# Mutating a minibinder against an SbtR-like C-terminal domain

The binder covers a mostly helical surface on its target, a Streptomyces transcriptional regulator SbtR-like C-terminal domain-containing protein. Leucines, alanines, a valine and a tyrosine form a nonpolar strip there, bordered by charged side chains and the target's N-terminal loop.

Target sequence: MSDADPGEAFHRYVLELFDALARDRLLTERLADAASPAAASVLETLADAMESARAAGELREDATQQDLRVLLCGVALQLGRFGERDPATWRRYGEMVLAAFRR

Starting sequence of the 93-residue minibinder: MKKKRKLSKREKKFIRFQYRLDLSLLYLWLEALEDVIDKLERRSSSSGPDYYFENMTDSEKRMYRQALRAKREVKKRIKESKEENEKLVRRYR

Backbone model:
């Protein structure tokens, strides 16, 4: 699978984030902290990847960076609050977030 | 034996995004570890910061030592990631 495909790259980056969150609950709380510069950097990086996928016509046209932040942080925060540790479950929810952005 | 194919503009862009994401996650982890360390030090600091370790429970001491160790490893990985990216930038500019 080529890394040159923006949609596949965005897909992989979101799943990479969820894999990292599954490994460490502390990351979930930091990601959701609006005052965190590190969280802003993660979300900005993913937003840039989302824009590349949208420009390539691989995401719904009305997707916004706010949609991404709300879905990523909301899902991750709730799974973290539930104490979810199964990497397969975290990945499943990452896939659901990605499905919300598909055309 | 090593293949050093010329990379397309698209491939270079994805390598840069992967680097940015990896680095951003390392900084997110660093921030989380610093928060754990700070909270343990504050909670244990009734006698001041120089005595916080003695005031920790055994469980808190283990978490504190693990967090300090992890922080050193994350800082090392951040430095390595930046060095690796500098090599790639020179090779494929």
């Amino acid at each position: 699978m080529s890394d040159a495909d923006p949609g596949e790259a965005f897909h992989r980056y979101v799943l990479e984030l969820f894999d990292a969150l599954a490994r460490d609950r502390l990351l979930t709380e930091r990601l959701a902290d609006a005052a965190s510069p590190a969280a802003a950097s993660v979300l900005e990086t993913l937003a840039d990847a989302m824009e590349s996928a949208r420009a390539a016509g691989e995401l719904r046209e009305d997707a916004t960076q706010q949609d991404l932040r709300v879905l990523l942080c909301g899902v991750a925060l709730q799974l973290g609050r539930f104490g979810e540790r199964d990497p397969a479950t975290w990945r499943r929810y990452g896939e659901m977030v990605l499905a919300a952005f598909r055309r | 034996m090593k293949k050093k194919r010329k990379l397309s503009k698209r491939e270079k862009k994805f390598i840069r995004f992967q680097y940015r994401l990896d680095l951003s996650l390392l900084y997110l982890w660093l921030e989380a570890l610093e928060d754990v360390i700070d909270k343990l030090e504050r909670r244990s600091s009734s006698s001041g910061p120089d005595y916080y370790f003695e005031n920790m429970t055994d469980s808190e001491k283990r978490m504190y030592r693990q967090a300090l160790r992890a922080k050193r490893e994350v800082k090392k990985r951040i430095k390595e990631s930046k060095e690796e990216n500098e090599k790639l930038v020179r090779r494929y500019r």

The binder lays its first helix along this surface. Its R10 and F14 lie by the target's N-terminal loop, F17, L21, L25 and L28 follow the strip, and R20 and E31 form salt bridges with target D48 and R30, respectively. Every structure and outcome here is a model's prediction, not a laboratory result. Each candidate is made from the running best, initially the starting design, and compared with it.

1. In our computational screen, E11Y is predicted to leave binding about the same. The binder's glutamate has no steady partner on the target, and the tyrosine only grazes target S2, while binder F14 loses its contact with target A9. A large ring probably adds little where it has so little to lie against. The starting design remains the running best.

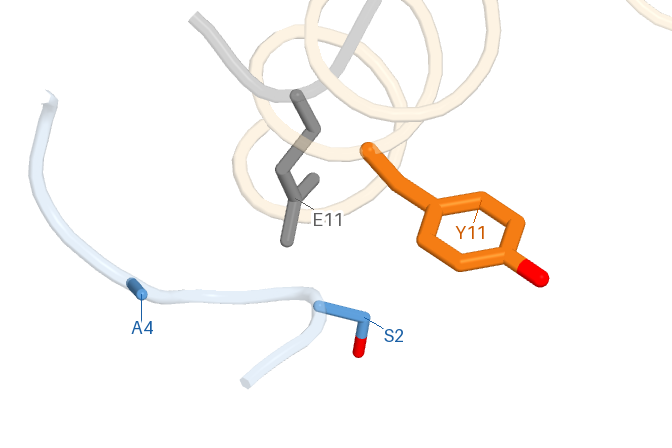
E11Y beside target S2 and A4, with the old side chain in gray, the new one in orange and target residues in blue. Each close-up shows one of several predicted models, with close polar atoms joined by dashes; the text follows the consensus of the predictions, so the two can differ.

2. According to the prediction, L21F makes the binder far better at holding the target. The leucine rests against target Y13, E16 and L46, and phenylalanine keeps these partners while also reaching T45. Nearby, binder F17 gains contact with target T45 and A49, and binder Q18 forms a hydrogen bond to target R12, although hydrogen bonds to target Y13 and S41 are lost. The broader ring likely fills the space between the target's helices more completely. L21F is carried forward.

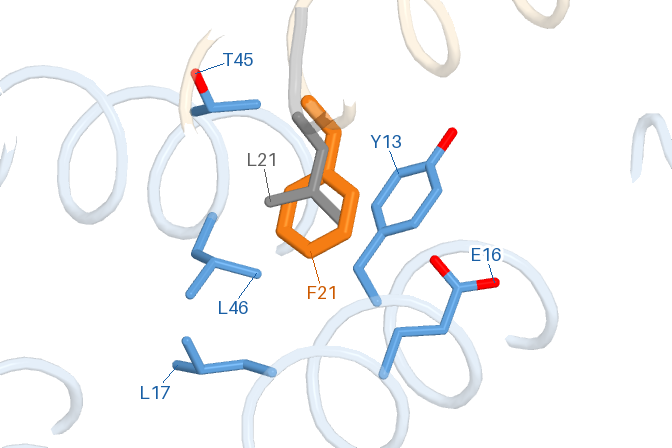
L21F among target Y13, E16, L17, T45 and L46.

3. The binder receives W29Q, and the predicted outcome for binding is an improvement. Tryptophan and glutamine both lie against target L27, so the contacts do not explain the gain. One possibility is that a smaller, polar side chain is more comfortable at the edge of the nonpolar strip. The running best now carries L21F/W29Q.

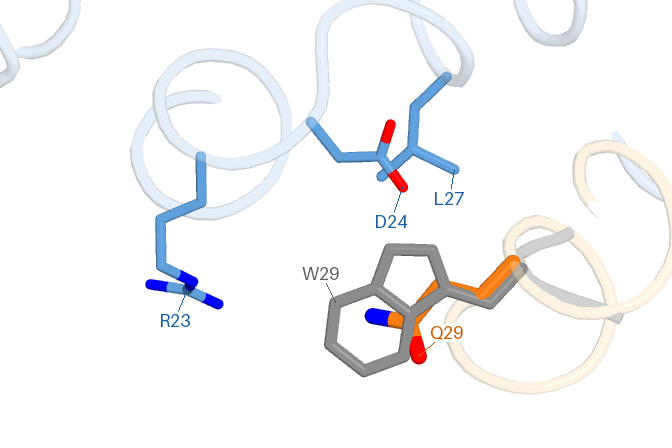
W29Q with target R23, D24 and L27.

4. With F21V applied, binding to the target is expected to be reduced. Valine touches only target Y13, giving up E16, T45 and L46. Its neighbors gain some contacts, but binder F17 no longer lies against target D48, and binder Q18 loses its hold on target Y13. Valine appears too short to span the space that the ring occupies, and F21 stays.

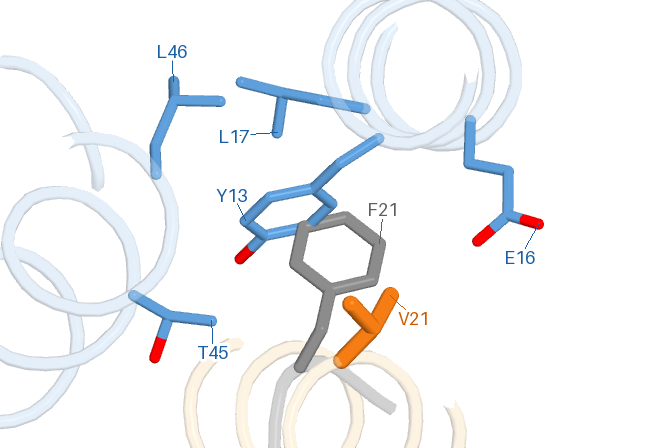
F21V among target Y13, E16, L17, T45 and L46.

5. Our screen predicts that L25A greatly weakens binding. The leucine sits against target V42, which alanine hardly reaches, and the hydrogen bond from binder R20 to target T45 also disappears. New contacts with target S52 and R12 do not make up the difference. Trimming the side chain probably leaves a gap in the nonpolar center of the interface, so a residue with few partners can still matter greatly. L25 is retained.

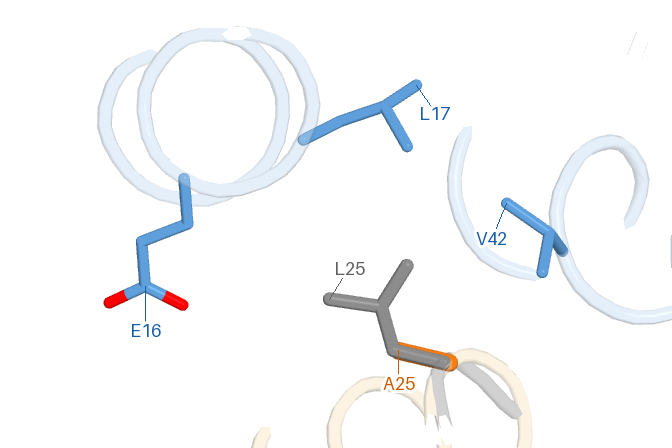
L25A near target E16, L17 and V42.

6. According to the prediction, L25F makes the binder worse at holding the target. Phenylalanine leaves target V42 and leans on L17, A20 and L27 instead, and binder R20 again loses its hydrogen bond to target T45. Together with the alanine candidate, this suggests that leucine's fit against V42 counts for more than added bulk or extra partners. The running best keeps L25.

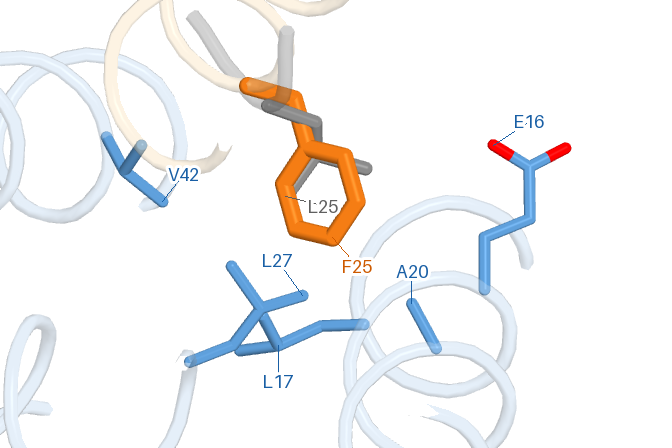
L25F with target E16, L17, A20, L27 and V42.

7. The mutation E31G is made, and the computed outcome for binding is a steep decline. The glutamate forms a salt bridge with target R30 and hydrogen bonds to target S36 and the backbone of A38. Glycine, lacking a side chain, keeps only a faint contact with R30. Binder D35 takes up a salt bridge with that arginine, yet this does not rescue the candidate. The lost polar network is a likely cause, and glycine may also loosen the binder's helix. E31 stays.

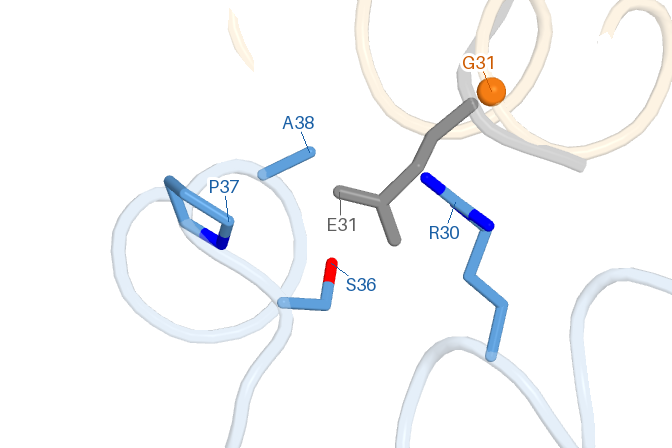
E31G beside target R30, S36, P37 and A38.

8. With F14R applied, binding is predicted to be maintained. The phenylalanine lies across target A4, D5, P6 and A9, whereas arginine merely brushes target R12 and Y13. Binder Q18 gains a hydrogen bond to target E16. Giving up the ring's contacts at no clear cost suggests that they contribute little, or that the new bond offsets them. The running best is unchanged.

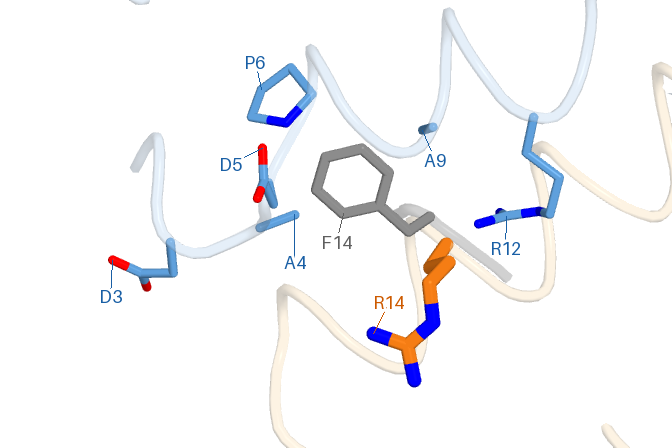
F14R with target D3, A4, D5, P6, A9 and R12.

9. In our computational screen, L28M is predicted to weaken binding. Both side chains nestle among target L27, R30, L31, A38, A39 and V42. Target R30 loses its contact with binder A32 and gains a salt bridge with binder D35, so the contacts offer no clear explanation. Branched leucine may match this hollow better than methionine, which has more flexibility to lose on burial. L28 is kept.

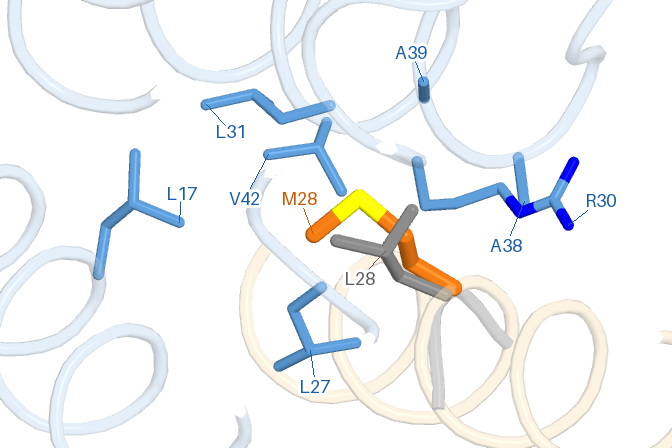
L28M among target L17, L27, R30, L31, A38, A39 and V42.

10. According to the prediction, F21I makes the binder far worse at holding the target. Like valine, isoleucine retains only target Y13. That tyrosine also trades its contacts with binder F17 and Q18 for ones with S24 and L25. Both valine and isoleucine branch close to the backbone, which may keep them from reaching target E16 and L46 as leucine and phenylalanine do. The contacts do not settle why isoleucine costs more. F21 remains.

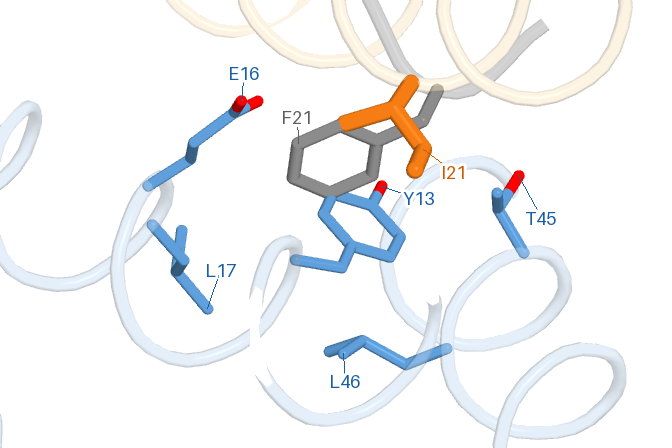
F21I among target Y13, E16, L17, T45 and L46.

11. The binder receives F14I, and the modelled outcome for binding is no appreciable change. Isoleucine rests on target D3 and A4, in place of the ring's wider spread over A4, D5, P6 and A9. As with arginine, the target's loop seems to have no particular need for an aromatic partner. The mutation is not carried forward.

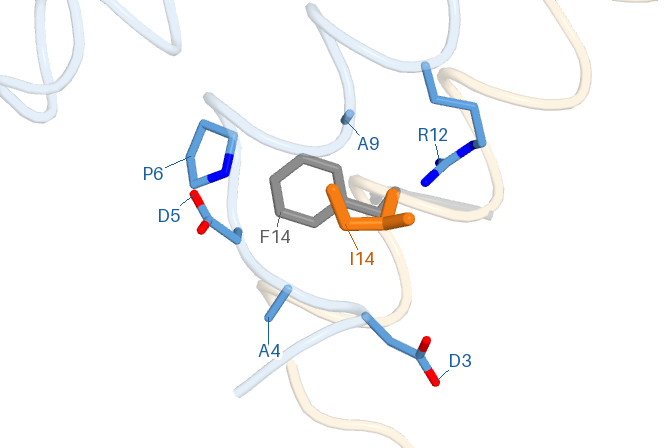
F14I with target D3, A4, D5, P6, A9 and R12.

12. With F14N applied, binding to the target is expected to be enhanced. Asparagine replaces the ring's nonpolar contacts with hydrogen bonds to the backbone of target S2 and A4. Binder R10 now settles against target D3 and D5, and binder E11 against S2, although binder Q18 no longer rests on target Y13. Loops often leave backbone groups free, and a short amide can both donate and accept hydrogen bonds, which plausibly draws this loop against the helix. The running best becomes F14N/L21F/W29Q.

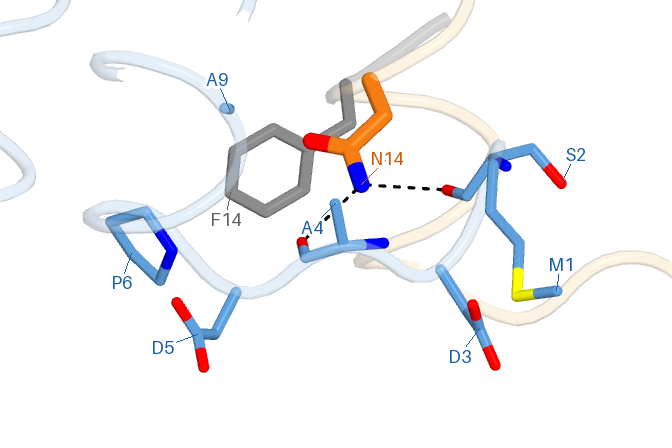
F14N beside target M1, S2, D3, A4, D5, P6 and A9.

13. Our screen predicts that D35H leaves binding essentially unchanged. The aspartate only skims target R30, while histidine lies against it, as binder E31 now does too. Added contact with a flexible arginine at the rim of the site may simply be worth little. The running best keeps D35.

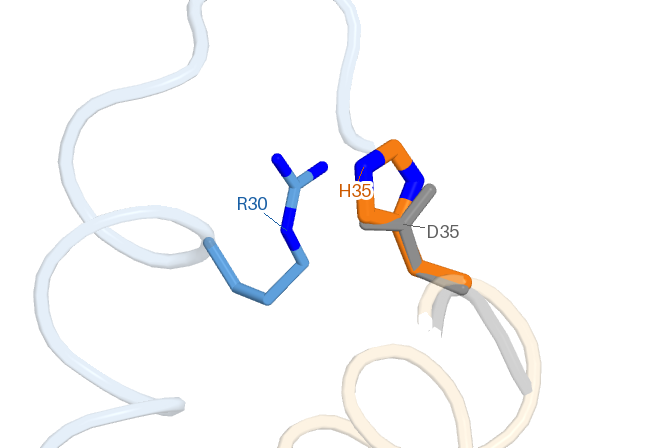
D35H next to target R30.

14. According to the prediction, N14W makes the binder worse at holding the target. Tryptophan touches target A4, A9 and R12 but gives up the hydrogen bonds to the loop's backbone. Binder R10 and E11 also lose the loop contacts that came with asparagine. This supports the inference that well-placed hydrogen bonds serve this position better than bulk. N14 stays.

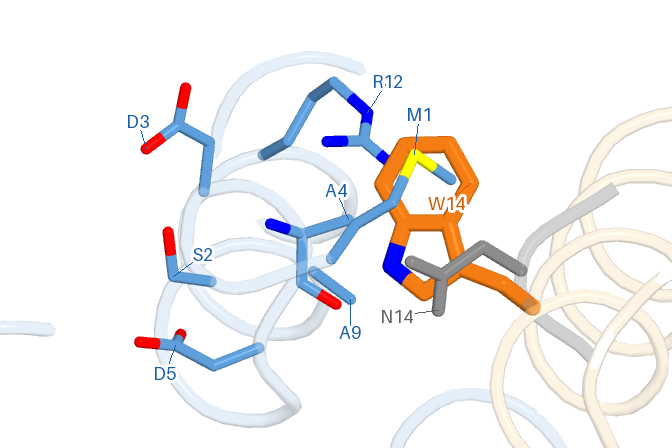
N14W with target M1, S2, D3, A4, D5, A9 and R12.

15. The mutation E31D is made, and predicted binding shows no real change. Though shorter, aspartate preserves the salt bridge with target R30, the hydrogen bond to S36 and contact with A38. The bond to the A38 backbone is lost, as is the contact between binder A32 and target R30. Set beside glycine, this suggests that the important feature is a carboxylate reaching both R30 and S36. With no gain, E31 remains.

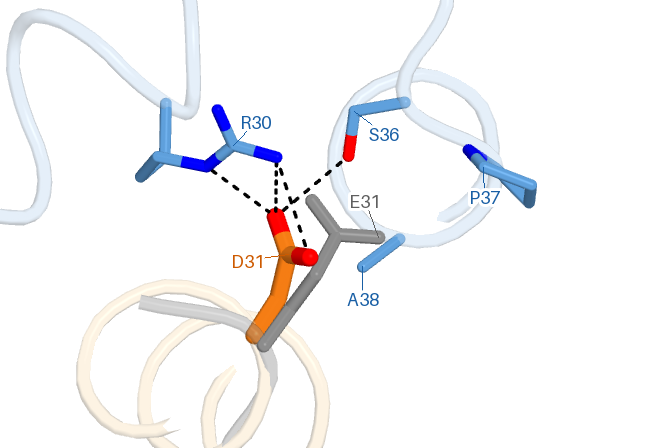
E31D beside target R30, S36, P37 and A38.

16. With A32G applied, binding is expected to be maintained. Alanine's methyl group sits against target L26 and R30, and glycine scarcely meets either. Binder L33 comes into contact with target L26, perhaps compensating. Tolerance of glycine here suggests that its cost at binder position 31 comes mainly from lost interactions. The running best keeps A32.

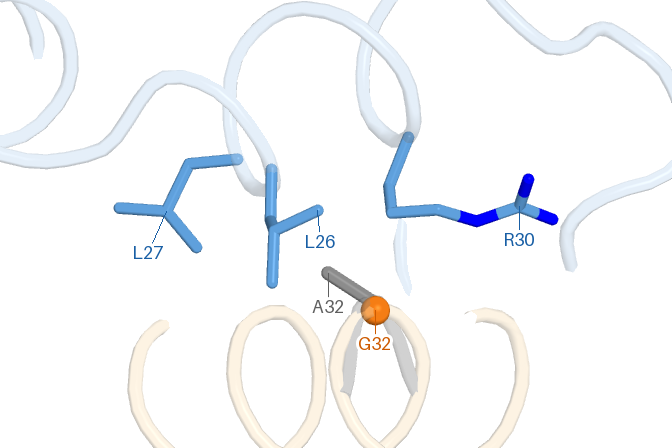
A32G near target L26, L27 and R30.

17. In our computational screen, L33S is predicted to leave binding much as it is. The leucine makes only glancing contact with target L26, and serine has no lasting partner. A hydrophobic side chain so far to the edge apparently adds little to the interface. The mutation is not adopted.

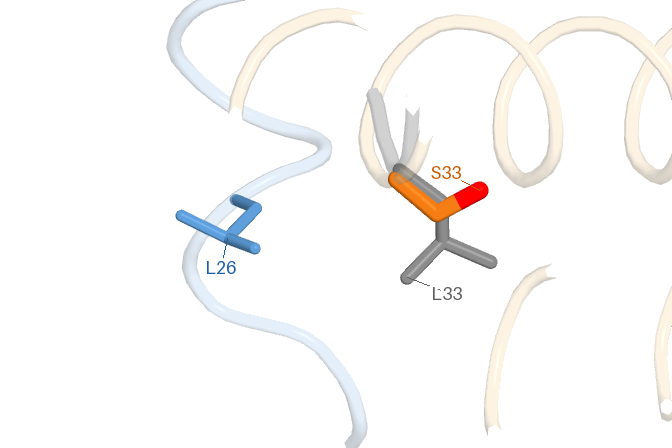
L33S next to target L26.

The best design overall carries F14N/L21F/W29Q. It is predicted to bind far better than the starting design, and its interface is modelled with confidence.

Final sequence: MKKKRKLSKREKKNIRFQYRFDLSLLYLQLEALEDVIDKLERRSSSSGPDYYFENMTDSEKRMYRQALRAKREVKKRIKESKEENEKLVRRYR

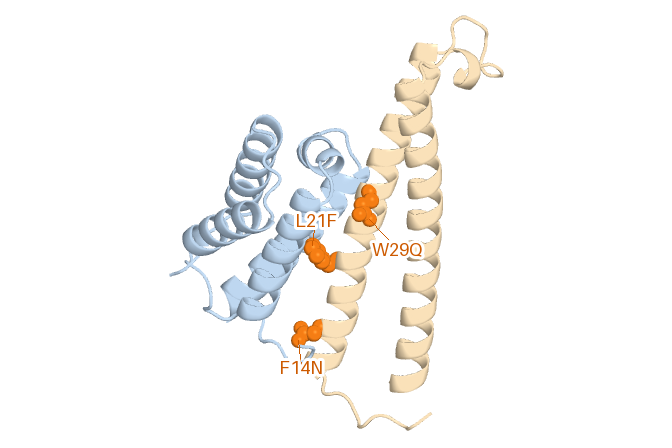
The final complex, with the target in pale blue, the binder in pale orange and the side chains of F14N, L21F and W29Q as orange spheres.

Against this target, the predictions favor a helix with a closely fitted nonpolar center and polar anchors on either side. The center does best with phenylalanine at binder position 21, against target Y13, E16, L17, T45 and L46, with leucine at 25 against target V42, and with leucine at 28 in the hollow around target L27, L31 and A38. For the anchors, they favor asparagine at binder position 14, bonding to the backbone of the target's N-terminal loop, and glutamate or aspartate at 31, linking target R30 and S36. Glutamine is preferred to tryptophan at binder position 29, while 11, 32, 33 and 35 tolerate the mutation tried at each.

The modelled outcomes argue against valine or isoleucine at binder position 21, alanine or phenylalanine at 25, methionine at 28, glycine at 31, and tryptophan in place of asparagine at 14.